# Variants of a minibinder against a HIT-like protein

The target was a HIT-like protein from Actinomycetes.

Target sequence: MADECLFCGIVSGVVPGVRVAEDAKTYAFMDINPASDGHLLVVPKRHSKDLLEIPADDLSAVTLTAQRIAHAVVTELGADGVNLLNCCGAHAWQTEFHFHFHVIPRYVNKSKDRLGLPWAPGIRGDLHAISALGNRLSHALA

Starting binder sequence: SSPPARVRRVILLSFGDTPDIREAWRRAYEKLRKSARFRGMSDREKMAALFQEWFKQDEAVRRERAQ

Co-folded model of the target and the binder:
Amino acid sequence: MADECLFCGIVSGVVPGVRVAEDAKTYAFMDINPASDGHLLVVPKRHSKDLLEIPADDLSAVTLTAQRIAHAVVTELGADGVNLLNCCGAHAWQTEFHFHFHVIPRYVNKSKDRLGLPWAPGIRGDLHAISALGNRLSHALA
Amino acid sequence: SSPPARVRRVILLSFGDTPDIREAWRRAYEKLRKSARFRGMSDREKMAALFQEWFKQDEAVRRERAQ
Repeated sequence: MADECLFCGIVSGVVPGVRVAEDAKTYAFMDINPASDGHLLVVPKRHSKDLLEIPADDLSAVTLTAQRIAHAVVTELGADGVNLLNCCGAHAWQTEFHFHFHVIPRYVNKSKDRLGLPWAPGIRGDLHAISALGNRLSHALA
Repeated sequence: SSPPARVRRVILLSFGDTPDIREAWRRAYEKLRKSARFRGMSDREKMAALFQEWFKQDEAVRRERAQ
């Protein structure tokens, strides 16, 4: 798994990448298929497949690195906003099975920002069905 | 498996198994396998060289398609 992982290769230096930041647990590098100017990825150095498997300490470290980089894209790239996105599972558009956050700078200037979000403006849902699902989840998490 | 086989598999899994991706791989491998320097590399060095060359060839193939 890890020895055939593109992102592990980038972390180790076997695969070329444009490094943005690195600390003891985390590595950040530029996305070569950017949705916006400055689109980058933050990964744990230790291989984990997805959000459901990543150890809590690694998830915390990656989240803090993503936060630091979000500040930098606003100050250094003039981003008007930032989306932080994790895709968990193939049906949620995960294509590399090494946990990663996308840090996607957003711009009013559409020449710098090509991201189309997958979620259209919401249609009001059935409140009874929503409540039932909420109760099921609340009970499972209790 | 050998460094070329491992690198090719990662490329196809990560970037897709398309004619253009395979062509860029063919160009990269043909160029490097002819090199005595490449043949003398360690497994890790061979993998790094193959990835680097594939990215160069991928860019070249993409440019040719845009024309």

Nothing was measured in the laboratory; all structures and effects on binding were a model's predictions.

1. Ala5Glu, in helix 1 of the binder, was predicted to be harmless. Neither alanine nor glutamate made lasting contact with the target, so the added charge probably had little to act on. The starting design remained the current lead.

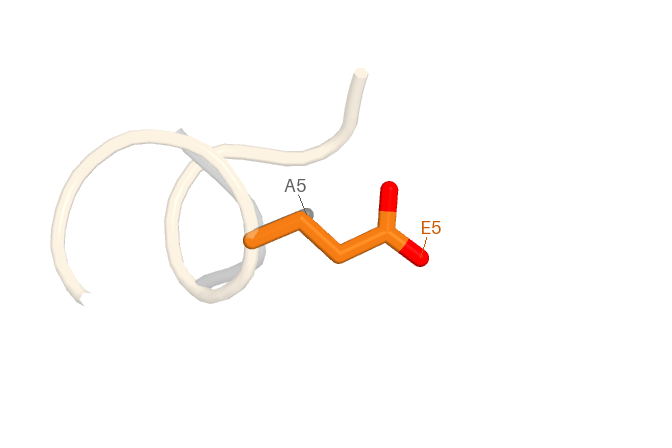
Ala5Glu, with the old side chain gray and the new one orange; target residues, blue in other close-ups, are too distant to be drawn. These views use one predicted model apiece and draw its polar contacts as dashes; the text follows the consensus of the predictions, so the two can differ.

2. Arg44Phe, in helix 4, made predicted binding much weaker. Arginine had hydrogen-bonded to the backbone of target Ser12 and rested against target Val14, whereas the variant could not be placed reliably on the target. A phenyl ring cannot donate that bond, and its rigid bulk may also have fitted poorly.

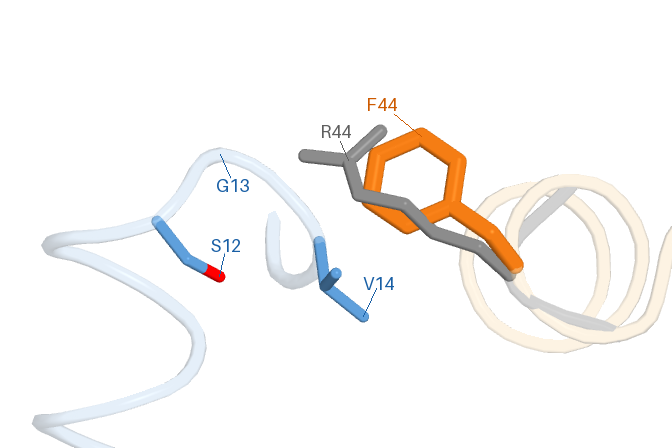
Arg44Phe overlaid on the current lead's pose, with target Ser12, Gly13 and Val14.

3. Arg9Thr in helix 1, together with Phe51Met in helix 4, ranked far lower. Arginine had formed a salt bridge with target Glu4, and phenylalanine had covered target Val14 and Val15. The variant's binding mode was uncertain, and the loss of the charge, the ring or both could have been responsible.

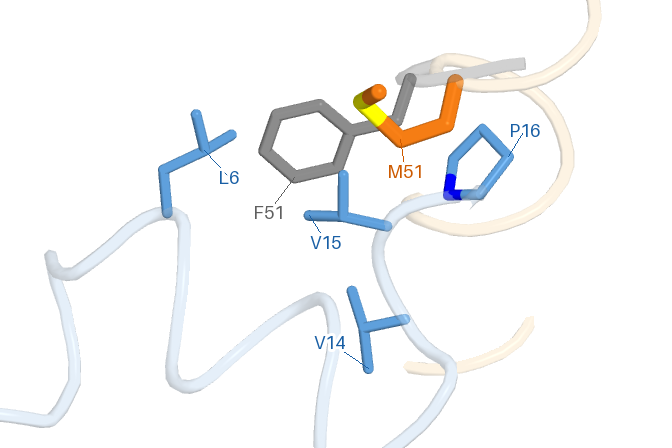
Phe51Met overlaid on the current lead's pose, with target Leu6, Val14, Val15 and Pro16.

4. With Ala48Lys, in helix 4, predicted binding was stronger. Both residues lay against target Val14, so no new partner explained the gain, although lysine's long hydrocarbon stem may have covered the valine better than a methyl group could. This variant became the current lead.

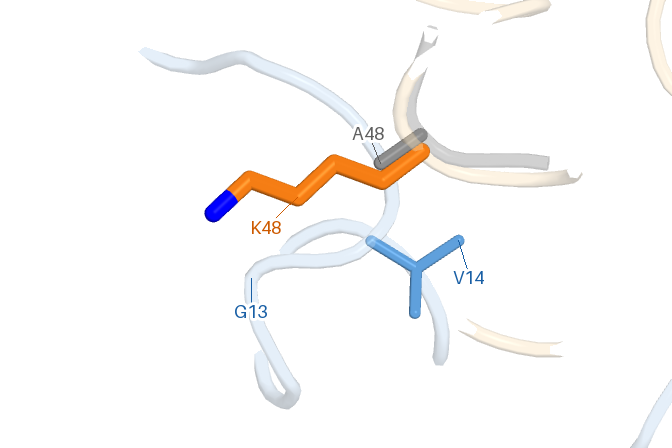
Ala48Lys beside target Gly13 and Val14.

5. Lys56Glu, further along helix 4, left the ranking essentially unchanged. Neither side chain engaged the target consistently, which may be why even a charge reversal was tolerated. The mutation was not kept.

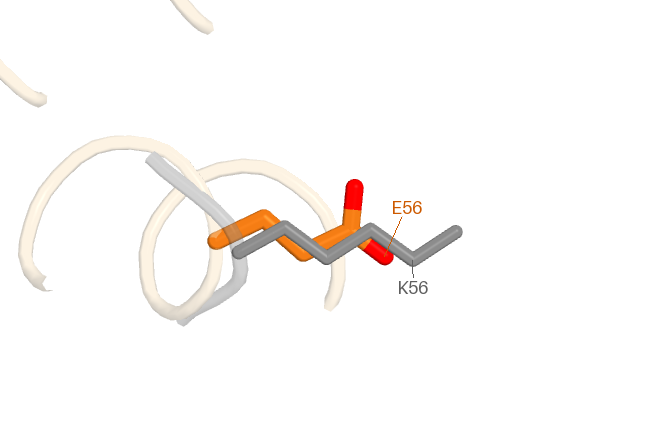
Lys56Glu, with no target residue near enough to be drawn.

6. Val10Arg and Phe15Ile, both in helix 1, were together expected to reduce affinity sharply. In the current lead, valine sat against target Glu4 and Leu6, and phenylalanine against target Leu6 and Ile32. No dependable pose emerged for the variant. The pair plausibly disrupted the hydrophobic cover over that leucine, but their separate effects could not be read from this variant.

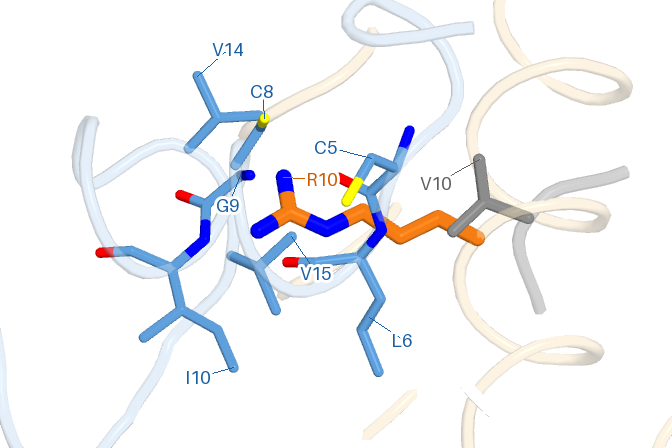
Val10Arg overlaid on the current lead's pose, with target residues including Cys5, Leu6, Val14 and Val15.

7. Arg6Lys, in helix 1, ranked about level with the current lead. Arginine made both a salt bridge and a backbone hydrogen bond with target Asp3, and lysine retained only the salt bridge. The hydrogen bond therefore seemed to add little. The current lead kept its arginine.

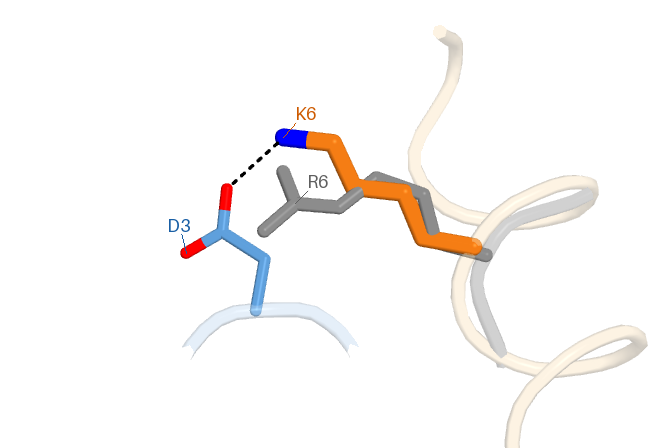
Arg6Lys beside target Asp3.

8. Ser14Ala, in helix 1, was predicted to be harmful. Alanine preserved the contact with target Leu6 but lost serine's hydrogen bond to target Glu96. Since the two side chains differ only by a hydroxyl group, that bond was the likely source of serine's advantage.

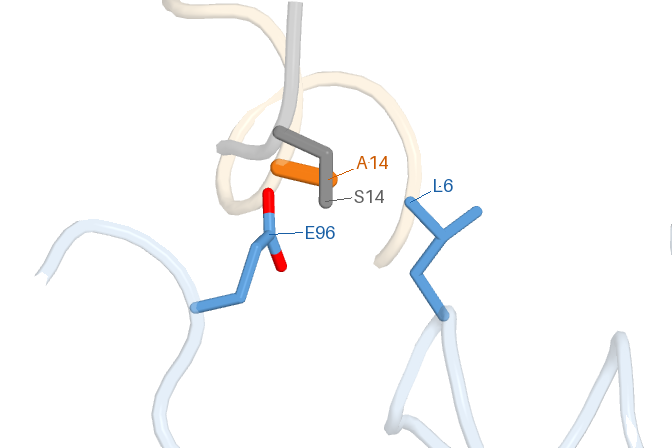
Ser14Ala with target Leu6 and Glu96.

9. Phe55Tyr, in helix 4, weakened predicted binding. Both rings lay against target Val15 and Pro16, so the contacts alone did not account for the drop. One possibility was that tyrosine's hydroxyl gave up water near this nonpolar patch without gaining a hydrogen bond in return.

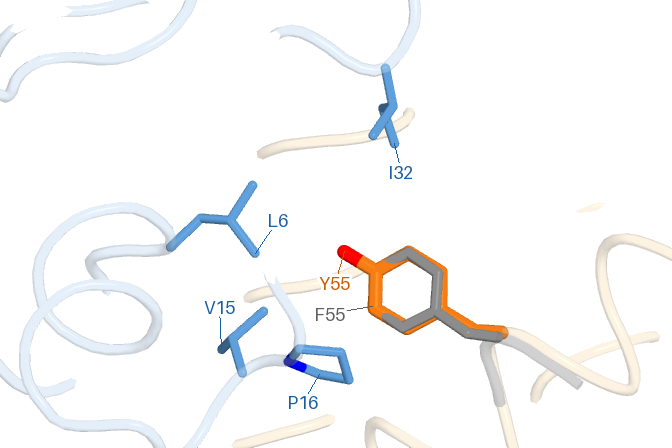
Phe55Tyr with target Leu6, Val15, Pro16 and Ile32.

10. Combining Val10Met in helix 1 with Phe55Ile in helix 4 lowered the ranking greatly. Valine had contacted target Glu4 and Leu6, and phenylalanine target Val15 and Pro16, but the variant's contacts could not be assigned with confidence. Both replacements were hydrophobic, suggesting that shape mattered at one or both positions.

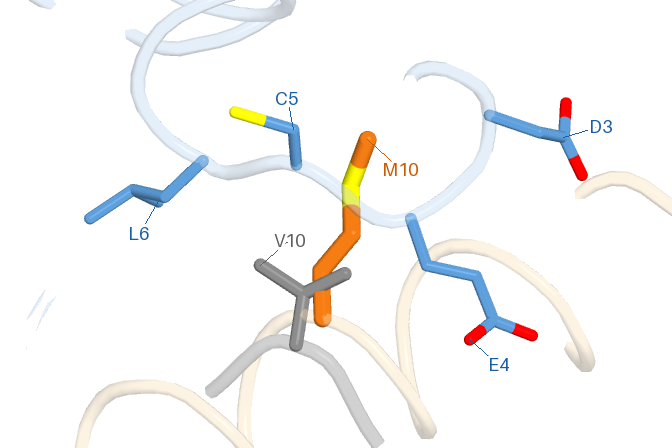
Val10Met with target Asp3, Glu4, Cys5 and Leu6.

11. Ala5Glu in helix 1, paired with Gln52Ala in helix 4, was expected to enhance affinity. Binder position 5 still had no regular partner, while alanine at 52 only grazed target Pro16, against which glutamine had packed. Ala5Glu alone had been neutral in variant 1, which pointed to Gln52Ala, though that mutation was never tried singly. The contacts did not explain the gain; perhaps a polar amide was unfavorable beside the proline. Both mutations were carried into the current lead.

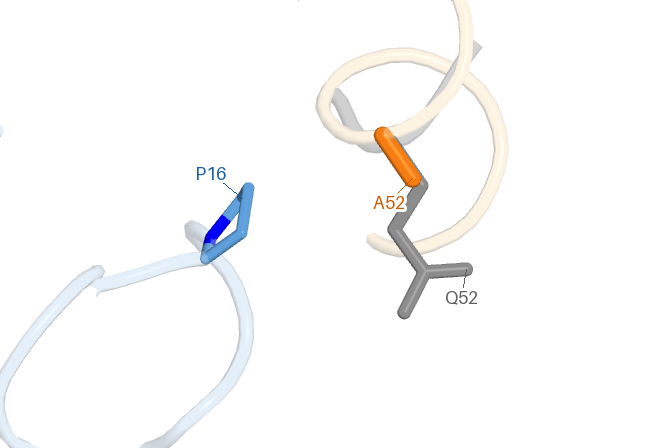
Gln52Ala beside target Pro16.

12. Arg6Pro, in helix 1, ranked lower. Arginine only brushed target Asp3 in the current lead, and proline made no persistent contact, although binder Met47 gained one with target Val14. Losing the positive charge near an acidic residue may have mattered, as may proline's tendency to distort a helix.

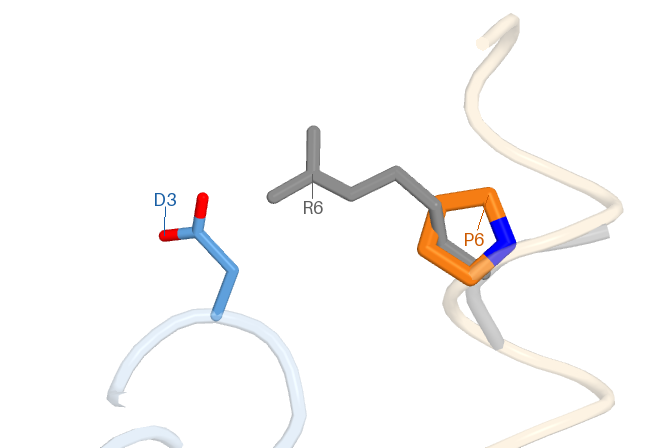
Arg6Pro with target Asp3.

13. With Val10Asn in helix 1 and Phe51Met in helix 4, predicted binding was far weaker. The original residues had met target Glu4 and Leu6, and target Val14 and Val15, respectively; the variant had no trustworthy placement. A polar amide beside leucine or the loss of the ring over the valines could each have been costly. Both variants containing Phe51Met fared badly, but neither isolated it.

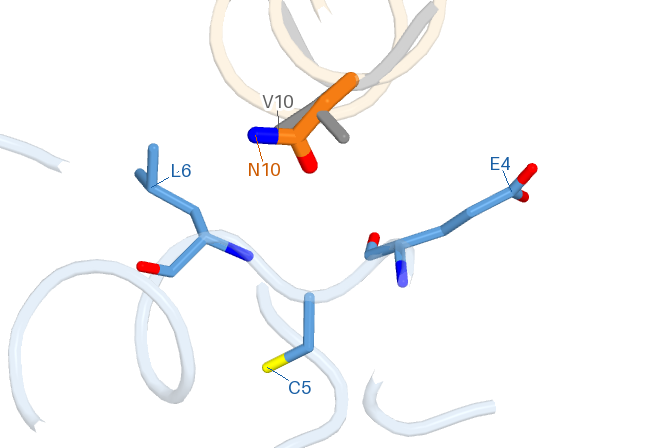
Val10Asn overlaid on the current lead's pose, with target Glu4, Cys5 and Leu6.

14. Arg44Ala, in helix 4, was expected to reduce affinity. Alanine lost both the hydrogen bond to the backbone of target Ser12 and the contact with target Val14. Taken with variant 2, this suggested that the site favored a long, flexible hydrogen-bond donor over either a small or a bulky nonpolar group.

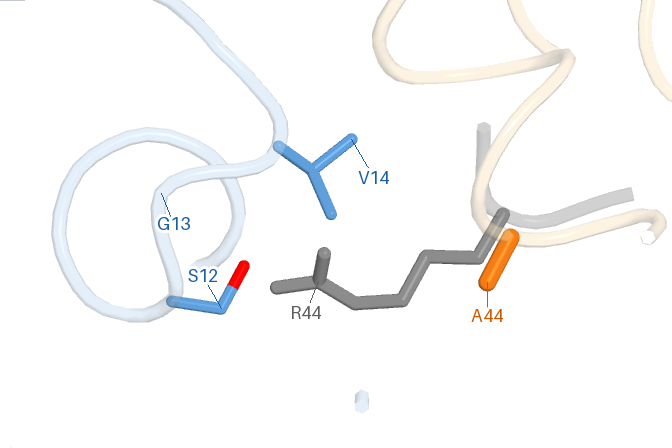
Arg44Ala with target Ser12, Gly13 and Val14.

15. Leu13Lys, in helix 1, was predicted to be helpful. Leucine had made no stable contact, whereas lysine hydrogen-bonded to the backbone of target Glu4. An amino group on a long side chain can reach a backbone carbonyl at the rim of an interface, and this probably supplied the gain. The variant became the current lead.

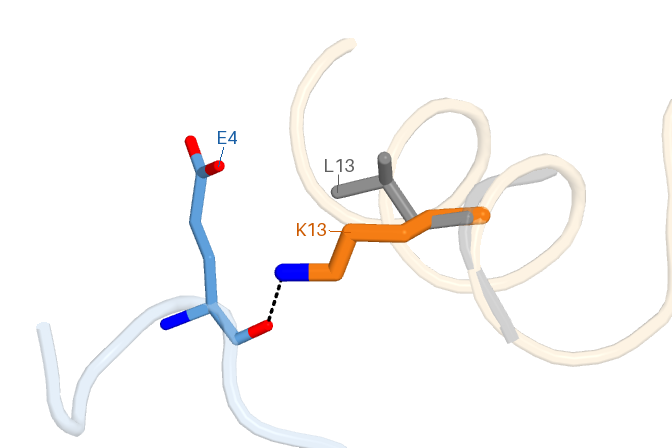
Leu13Lys beside target Glu4.

16. Val10Arg, this time alone in helix 1, ranked far lower. Arginine kept valine's contacts with target Glu4 and Leu6, added one with target Cys5 and hydrogen-bonded to the backbone of target Asp3. However, binder Lys13 lost its bond to the backbone of target Glu4. A long, charged side chain probably crowded a site suited to compact valine, an interpretation consistent with variants 6, 10 and 13.

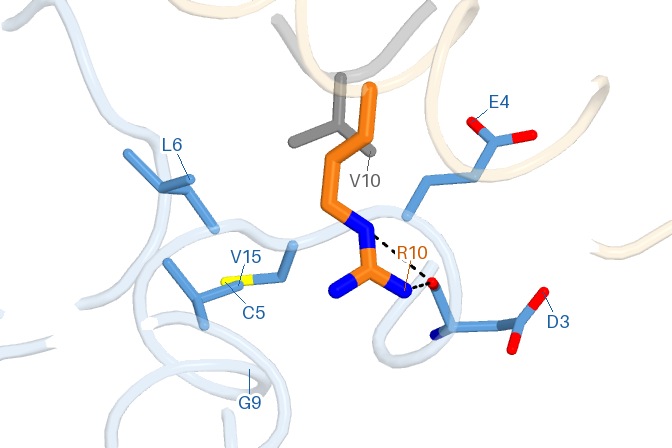
Val10Arg with target Asp3, Glu4, Cys5, Leu6, Gly9 and Val15.

The best design overall was variant 15, which carried Ala5Glu, Leu13Lys, Ala48Lys and Gln52Ala. It ranked far higher than the start, and its interface was predicted with confidence.

Final binder sequence: SSPPERVRRVILKSFGDTPDIREAWRRAYEKLRKSARFRGMSDREKMKALFAEWFKQDEAVRRERAQ

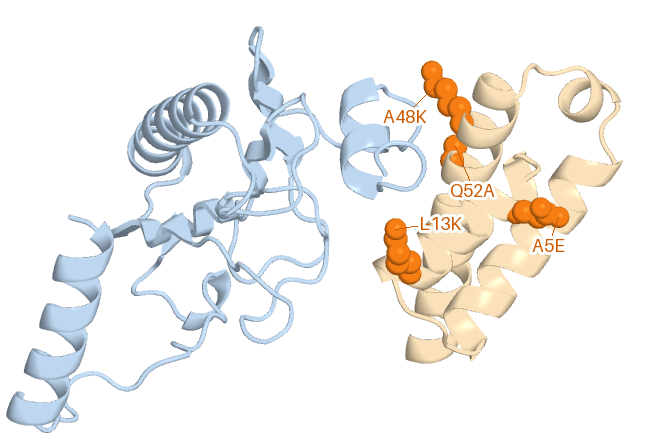
The final complex, with the target pale blue, the binder pale orange and the side chains that differ from the start as orange spheres.

Against this target, the predictions favored a closely fitted hydrophobic center. Binder Val10 and Phe15 covered target Leu6, with the phenylalanine also reaching target Ile32, while binder Phe51 and Phe55 covered target Val14, Val15 and Pro16. Single mutations supported a compact valine at 10 and a ring without a hydroxyl at 55. The case for the rings at 15 and 51 rested on contacts and paired mutations.

Around that center, the predictions favored hydrogen-bond donors on the binder: serine at 14 for target Glu96, and long basic side chains at 13 and 44 for the target's backbone. Binder Arg6 and Arg9 complemented target Asp3 and Glu4, with lysine serving about equally well at 6. Lysine was preferred at binder position 48, and probably alanine at 52, while 5 and 56 tolerated glutamate. The binder residues the predictions argued against were arginine at 10, proline at 6, alanine at 14, phenylalanine or alanine at 44, and tyrosine at 55.